Q: The target is a DUF2795 domain-containing protein from Micromonosporaceae: MTDPAVRQDLDDLLDDIYHGQERISQAEIQRRAVAAELPAELLTRISALPEGEYAMDEAADLLGGSGV
The starting binder is a nanobody, numbered sequentially along its chain: EVQLVESGGGQVETGGSLRLSCQASGSIVDLNELAWFRQRPGKEREFVATIQLGIGQITYGSSVKGRFTISRDNAKSTVYLQMNSLKPEDTAVYYCYAWKPDSDSWGQGTQVTVSS

Co-folded model of the target and the binder:
């Protein structure tokens, strides 16, 4: 279950980094999340993603933890 | 450390089907997550499907949803990827991935080629 405030931070990050791009690498997501000083819970989840590229909705699903 | 071996790749015509298998060394019930990724020619490795073993949650990549199905057989320590309605764009090396705390493993990959 994802804290609503943490989920909002995730949504804001994803909206920012996926502007104009369909797929973003785990490394880039992590770099942007660190720069944006996202909560440690999210940084841990992002670091656990396998290296590879993710579409915005895929990242939202995998990092959101709810399986909406 | 878990060792993973993929199999089931090959050449198939557009619209065809293939089933990939990923055999894990040891029991997969101790793993937190099993997943499939692929690397298309000239592209970076991309997410295909995952199954989180604790809760059984399954997530699919946007481009394969509705066509691919991930499943498992704990008795055989095997994860499957059933690929239906294959397209030339699905041509890639498919990798199995397994994760548990403080350890992750990738397989060597299996080539899937979809001809038009």
């Amino acid at each position: 279950m994802t804290d609503p405030a943490v989920r909002q931070d995730l949504d804001d990050l994803l909206d920012d980094i996926y502007h104009g791009q369909e797929r973003i690498s785990q490394a880039e997501i992590q770099r942007r999340a660190v720069a944006a000083e996202l909560p440690a819970e999210l940084l841990t989840r992002i670091s656990a993603l396998p290296e590879g590229e993710y579409a915005m909705d895929e990242a939202a699903d995998l990092l959101g933890g709810s399986g909406v | 450390e878990v060792q993973l071996v993929e199999s089931g790749g090959g050449q198939v015509e557009t619209g065809g089907s293939l089933r990939l298998s990923c055999q894990a060394s040891g029991s997969i019930v101790d793993l937190n997550e099993l997943a499939w990724f692929r690397q298309r020619p000239g592209k970076e490795r991309e997410f295909v499907a995952t199954i989180q073993l604790g809760i059984g949650q399954i997530t699919y990549g946007s481009s394969v949803k509705g066509r691919f199905t991930i499943s498992r057989d704990n008795a055989k320590s095997t994860v499957y990827l059933q690929m239906n309605s294959l397209k030339p764009e699905d041509t890639a090396v498919y990798y199995c991935y397994a994760w548990k705390p403080d350890s992750d493993s990738w397989g060597q990959g299996t080539q899937v080629t979809v001809s038009s």
Where is the site?

A: It takes in the target's helical residues A48, D57, E58, D61 and L62, and its loop residues R23, L49 through A55, and S66 through V68. All structures and effects here are computed predictions of the interface, not measurements. The starting nanobody, our first template, cannot be placed reliably on the target.

Q: The first round is T50L+Y97E, in the binder's CDR2 and CDR3. Neither old residue has a known partner. What happens?

A: It ranks about the same, and the template stays. The pose remains uncertain.

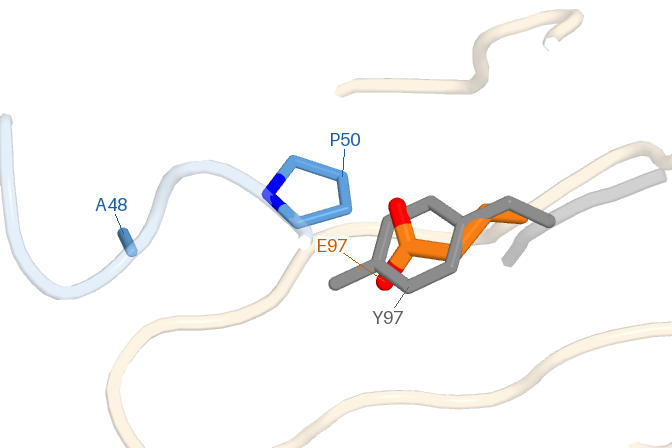
Y97E is shown with target A48 and P50, with the old side chain gray, the new one orange and target residues blue. In every panel, a dashed line is a polar contact in that particular model; the text counts only contacts that most of the models share.

Q: What about E33F, replacing a CDR1 glutamate whose contacts are undefined?

A: It ranks worse and is dropped. With no dependable pose, there are no contacts to explain why.

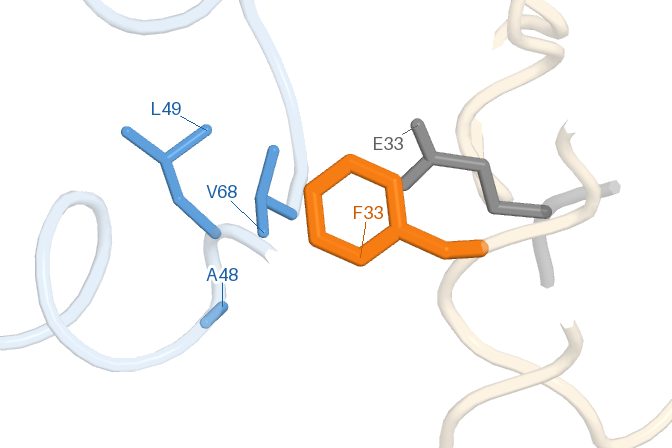
E33F is shown with target A48, L49 and V68.

Q: And Y97D, trading the unplaced tyrosine for a short acid?

A: Computed binding is essentially level. Like glutamate, aspartate leaves the docking unresolved.

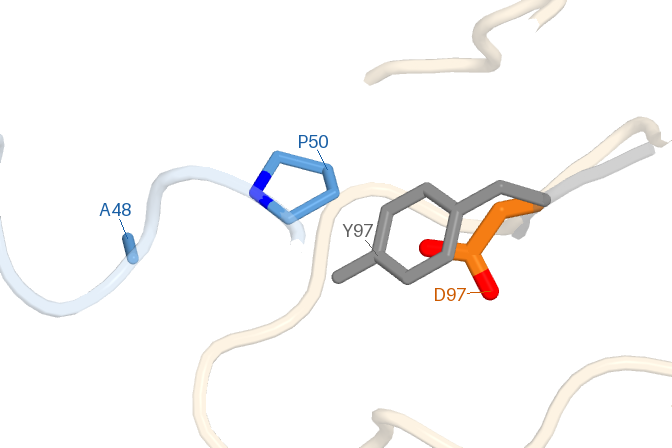
Y97D is shown with target A48 and P50.

Q: Q57N shortens a CDR2 amide with no established partner. What follows?

A: Predicted affinity hardly moves, and no clear binding mode emerges.

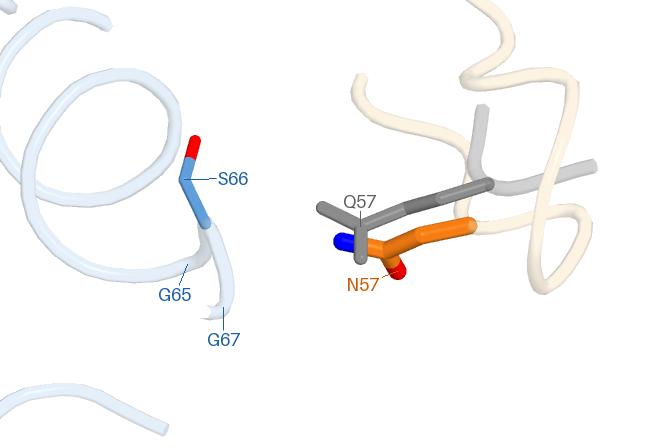
Q57N is shown with target G65, S66 and G67.

Q: How does Q52F fare, at another unplaced CDR2 glutamine?

A: It is expected to be a weaker binder. The pose is too uncertain to suggest a cause.

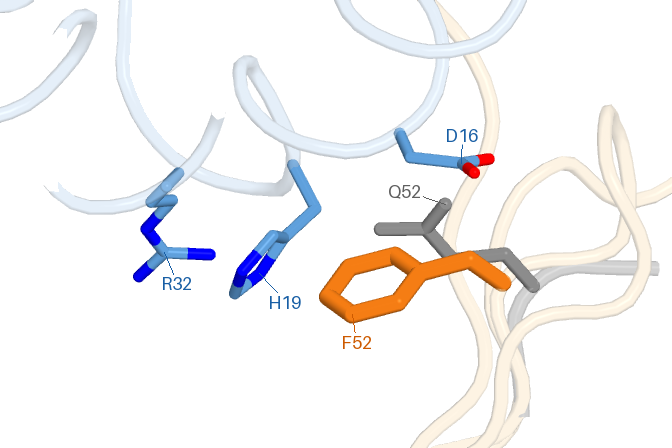
Q52F is shown with target D16, H19 and R32, the old binder overlaid on the new pose.

Q: Does Q57I, making that position hydrophobic, alter anything?

A: The ranking is about the same, and the nanobody still finds no definite seat.

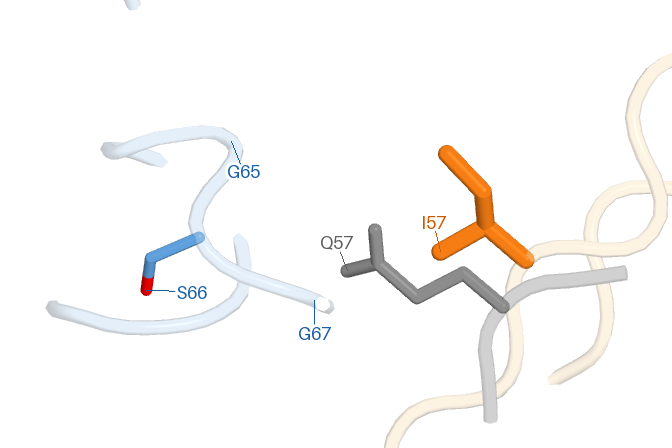
Q57I is shown with target G65, S66 and G67.

Q: And Q57G, removing the side chain?

A: Computed binding again holds steady. None of these replacements for binder Q57 settles the pose.

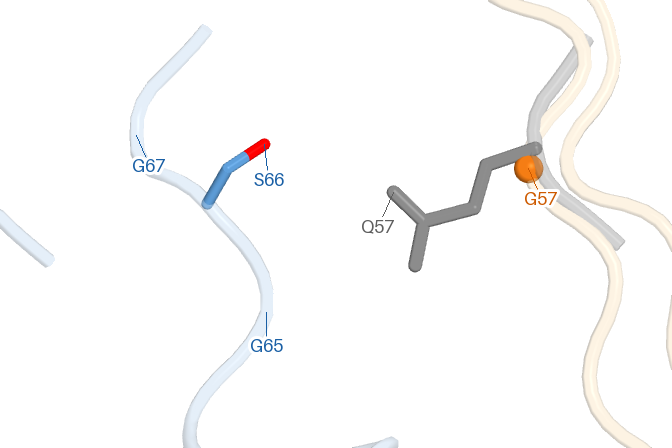
Q57G is shown with target G65, S66 and G67.

Q: What does Y97N, a neutral amide for the tyrosine, do?

A: Predicted affinity is lower, for reasons the unreliable pose cannot reveal. The starting sequence remains the template.

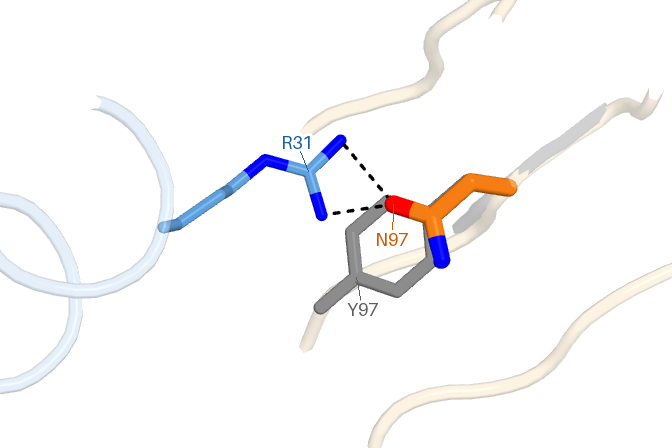
Y97N is shown with target R31, the old binder overlaid on the new pose.

Q: Next is T50M, at the CDR2 threonine with no known contacts. How does it rank?

A: Far better, and it becomes the template. The pose is now credible, with binder M50 resting against target P50. Methionine's long, flexible, nonpolar chain probably reaches the proline ring well. Leucine brought no such gain, but it came with Y97E, which clouds the comparison.

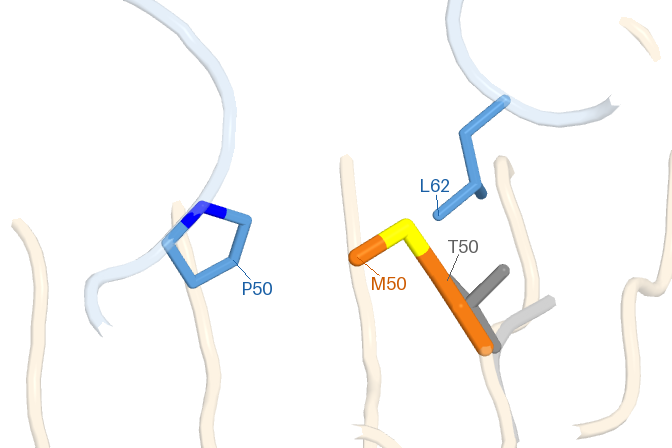
T50M is shown with target P50 and L62.

Q: W99R replaces a CDR3 tryptophan that makes no consistent contact. What is the result?

A: Computed binding goes up, and the mutation is kept. Binder R99 lies against target A48, perhaps because a flexible arginine can reach where the rigid ring cannot.

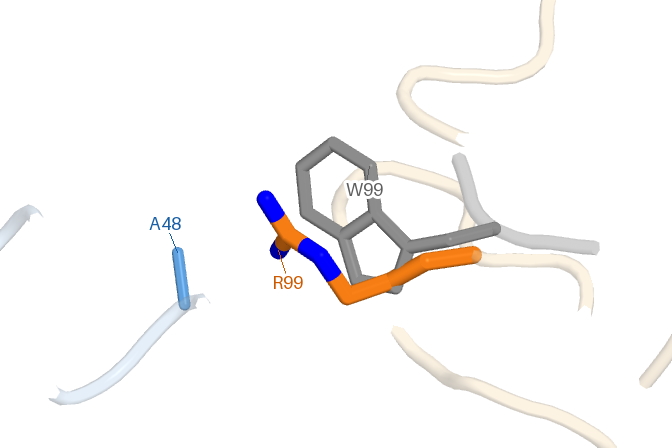
W99R is shown with target A48.

Q: In the template, Q52 grazes target L62 and Y97 sits against target P50. What about Q52P+Y97G?

A: Predicted affinity is far lower, so both are discarded. Neither new residue holds a contact. Binder R99 picks up target L49 and P50, but binder M50 leaves that proline, and binder Q57 loses its hydrogen bond to the target's D61 backbone. Removing the ring may leave a gap, or proline may distort CDR2; the pair cannot separate these.

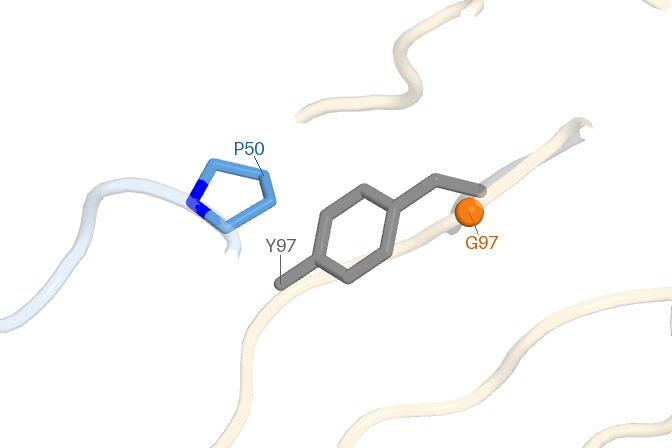
Y97G is shown with target P50.

Q: And Y97L alone, at that same contact with target P50?

A: It ranks worse and is set aside. Leucine still meets the proline, while binder R99 trades its packing against target A48 for a backbone hydrogen bond there and contact with target P50. Binder M50 loses target L62, and the Q57 hydrogen bond goes, so the smaller side chain may shift the wider fit.

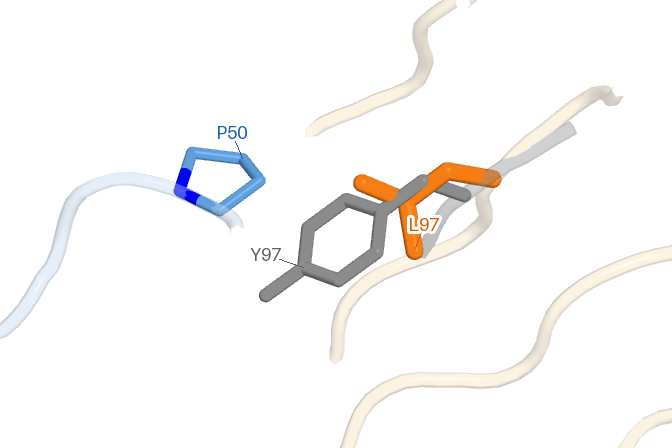
Y97L is shown with target P50.

Q: T59A trims a CDR2 threonine that leans on target L62. How does it do?

A: Computed binding goes down, and threonine stays. Alanine still touches the leucine, but binder Q57 loses its bond to target D61. A larger side chain may help support this part of the loop.

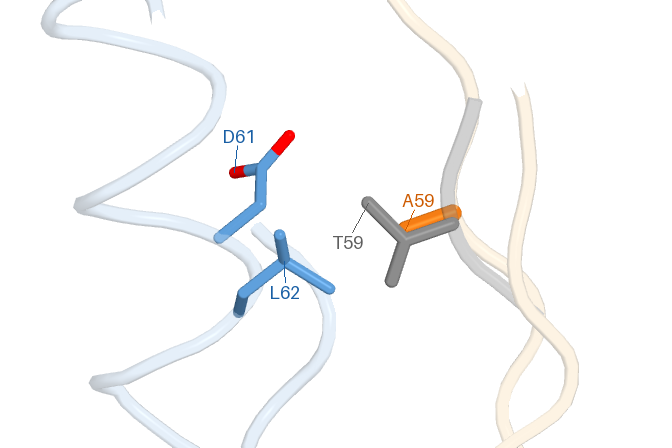
T59A is shown with target D61 and L62.

Q: E33F returns, now with E33 brushing target A48 and P50. What happens on this template?

A: It is expected to be a stronger binder and is carried forward. The phenylalanine nestles against target P50 and V68, nonpolar partners that plausibly suit a ring more than a carboxylate. That apparently outweighs losing binder F37's contact with target G52, binder M50's with target P50, and the Q57 hydrogen bond. Since this mutation ranked worse earlier, its benefit seems to depend on an established pose.

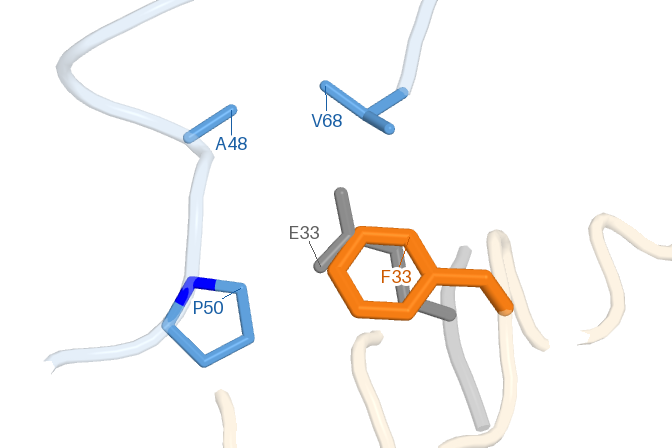
E33F is shown with target A48, P50 and V68.

Q: Binder R99 now only skims target A48. What does R99G do?

A: It ranks far worse, so arginine stays. Glycine has no lasting contact, though binder M50 regains target P50. So light a lost contact hardly explains the drop; glycine might also loosen CDR3.

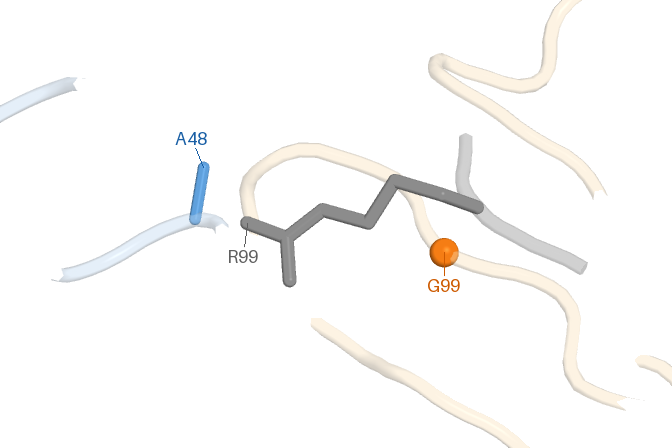
R99G is shown with target A48.

Q: What about Y97I+R99I, replacing the tyrosine on target P50 and the arginine near target A48?

A: This is expected to be a much weaker binder, and the template stands. Both isoleucines touch target P50, while binder F33 loses it. They may crowd the ring out, but neither can be blamed alone.

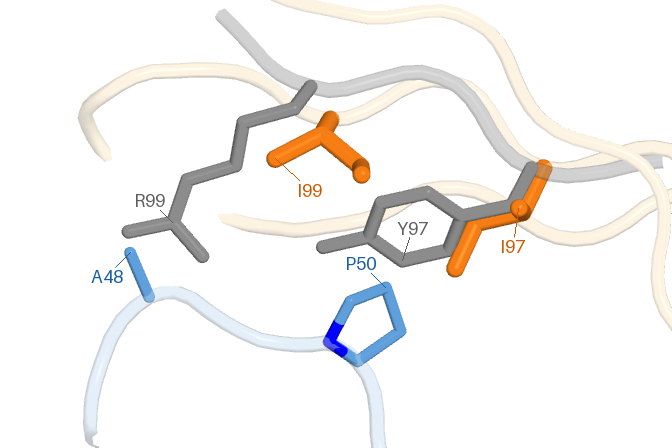
Y97I+R99I is shown with target A48 and P50.

Q: Binder Q52 now lightly touches target G67 and V68, and Y97 still meets target P50. How does Q52L+Y97L fare?

A: Predicted affinity is higher, and both enter the template. Binder L52 settles against target V68, and L97 keeps target P50. Binder M50 returns to the proline and R99 hydrogen-bonds to the target's A48 backbone, while binder M50 loses target L62 and binder W106 loses target P50. Leucine against valine is a plausible gain, but Y97L was only tried alone before E33F, so the credit stays with the pair.

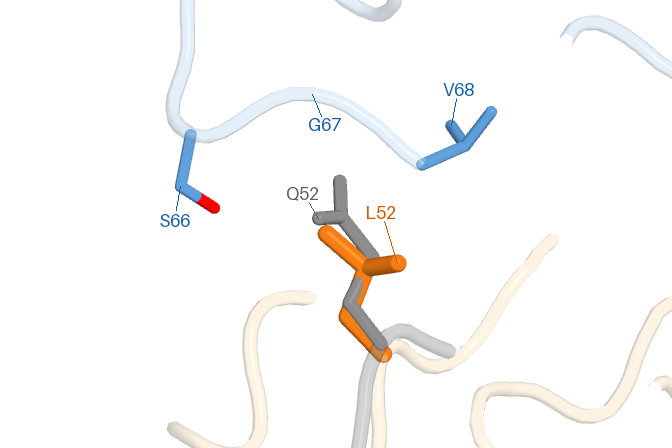
Q52L is shown with target S66, G67 and V68.

Q: M50V shortens the methionine that spans target P50 and V68. What is the effect?

A: Computed binding goes down, and methionine is retained. Valine merely grazes target L62. Like the original threonine, it is short and branched, and probably lacks the reach.

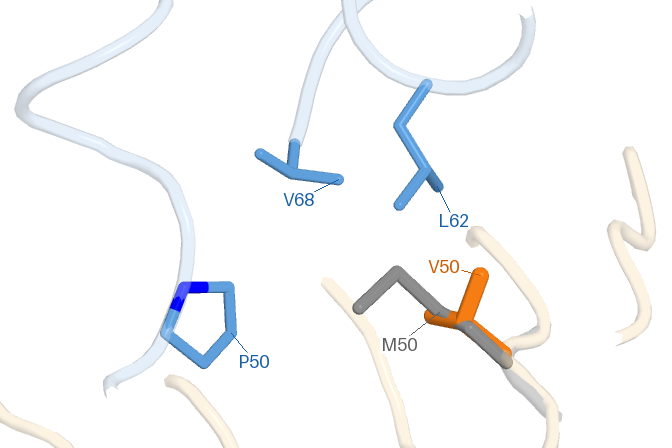
M50V is shown with target P50, L62 and V68.

Q: And T59N, at the threonine against target L62?

A: It ranks about the same, so the template is unchanged. Asparagine keeps the contact, suggesting that modest bulk may be enough here.

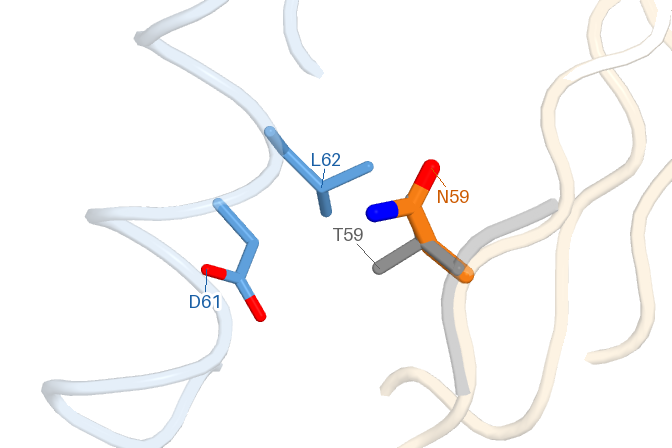
T59N is shown with target D61 and L62.

Q: Which design comes out best overall?

A: The one carrying E33F+T50M+Q52L+Y97L+W99R, which ranks far better than the start and has a confidently predicted interface: EVQLVESGGGQVETGGSLRLSCQASGSIVDLNFLAWFRQRPGKEREFVAMILLGIGQITYGSSVKGRFTISRDNAKSTVYLQMNSLKPEDTAVYYCLARKPDSDSWGQGTQVTVSS

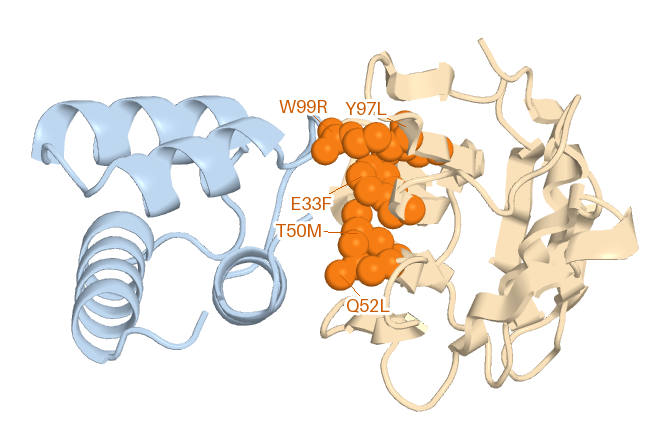
The final complex shows the target in pale blue and the binder in pale orange, with side chains that differ from the start as orange spheres.

Q: What does this target want from a binder?

A: The predictions favor nonpolar cover for target P50 and V68. On the binder, that means a long, flexible methionine at 50, phenylalanine at 33 once the pose is established, and leucines at 52 and 97, supported as a pair. Arginine at 99 hydrogen-bonds to the target's A48 backbone, and threonine or asparagine at 59 meets target L62.

The unmutated framework carries the rest of the modelled interface. Binder F37 contacts target P50 and Y54, and binder F47 lies against target Y54, E58 and L62. Binder R45 and F47 form backbone hydrogen bonds with target E53, which binder E44 also touches. Binder E46 makes a salt bridge with target R23, and the backbone of binder S62 bonds to target E58.

The predictions disfavor valine at binder position 50, alanine at 59, glycine at 99, and the pairs Q52P+Y97G and Y97I+R99I. Simply adding hydrophobic residues around target P50 is not enough, since they appear to need shapes that fit together.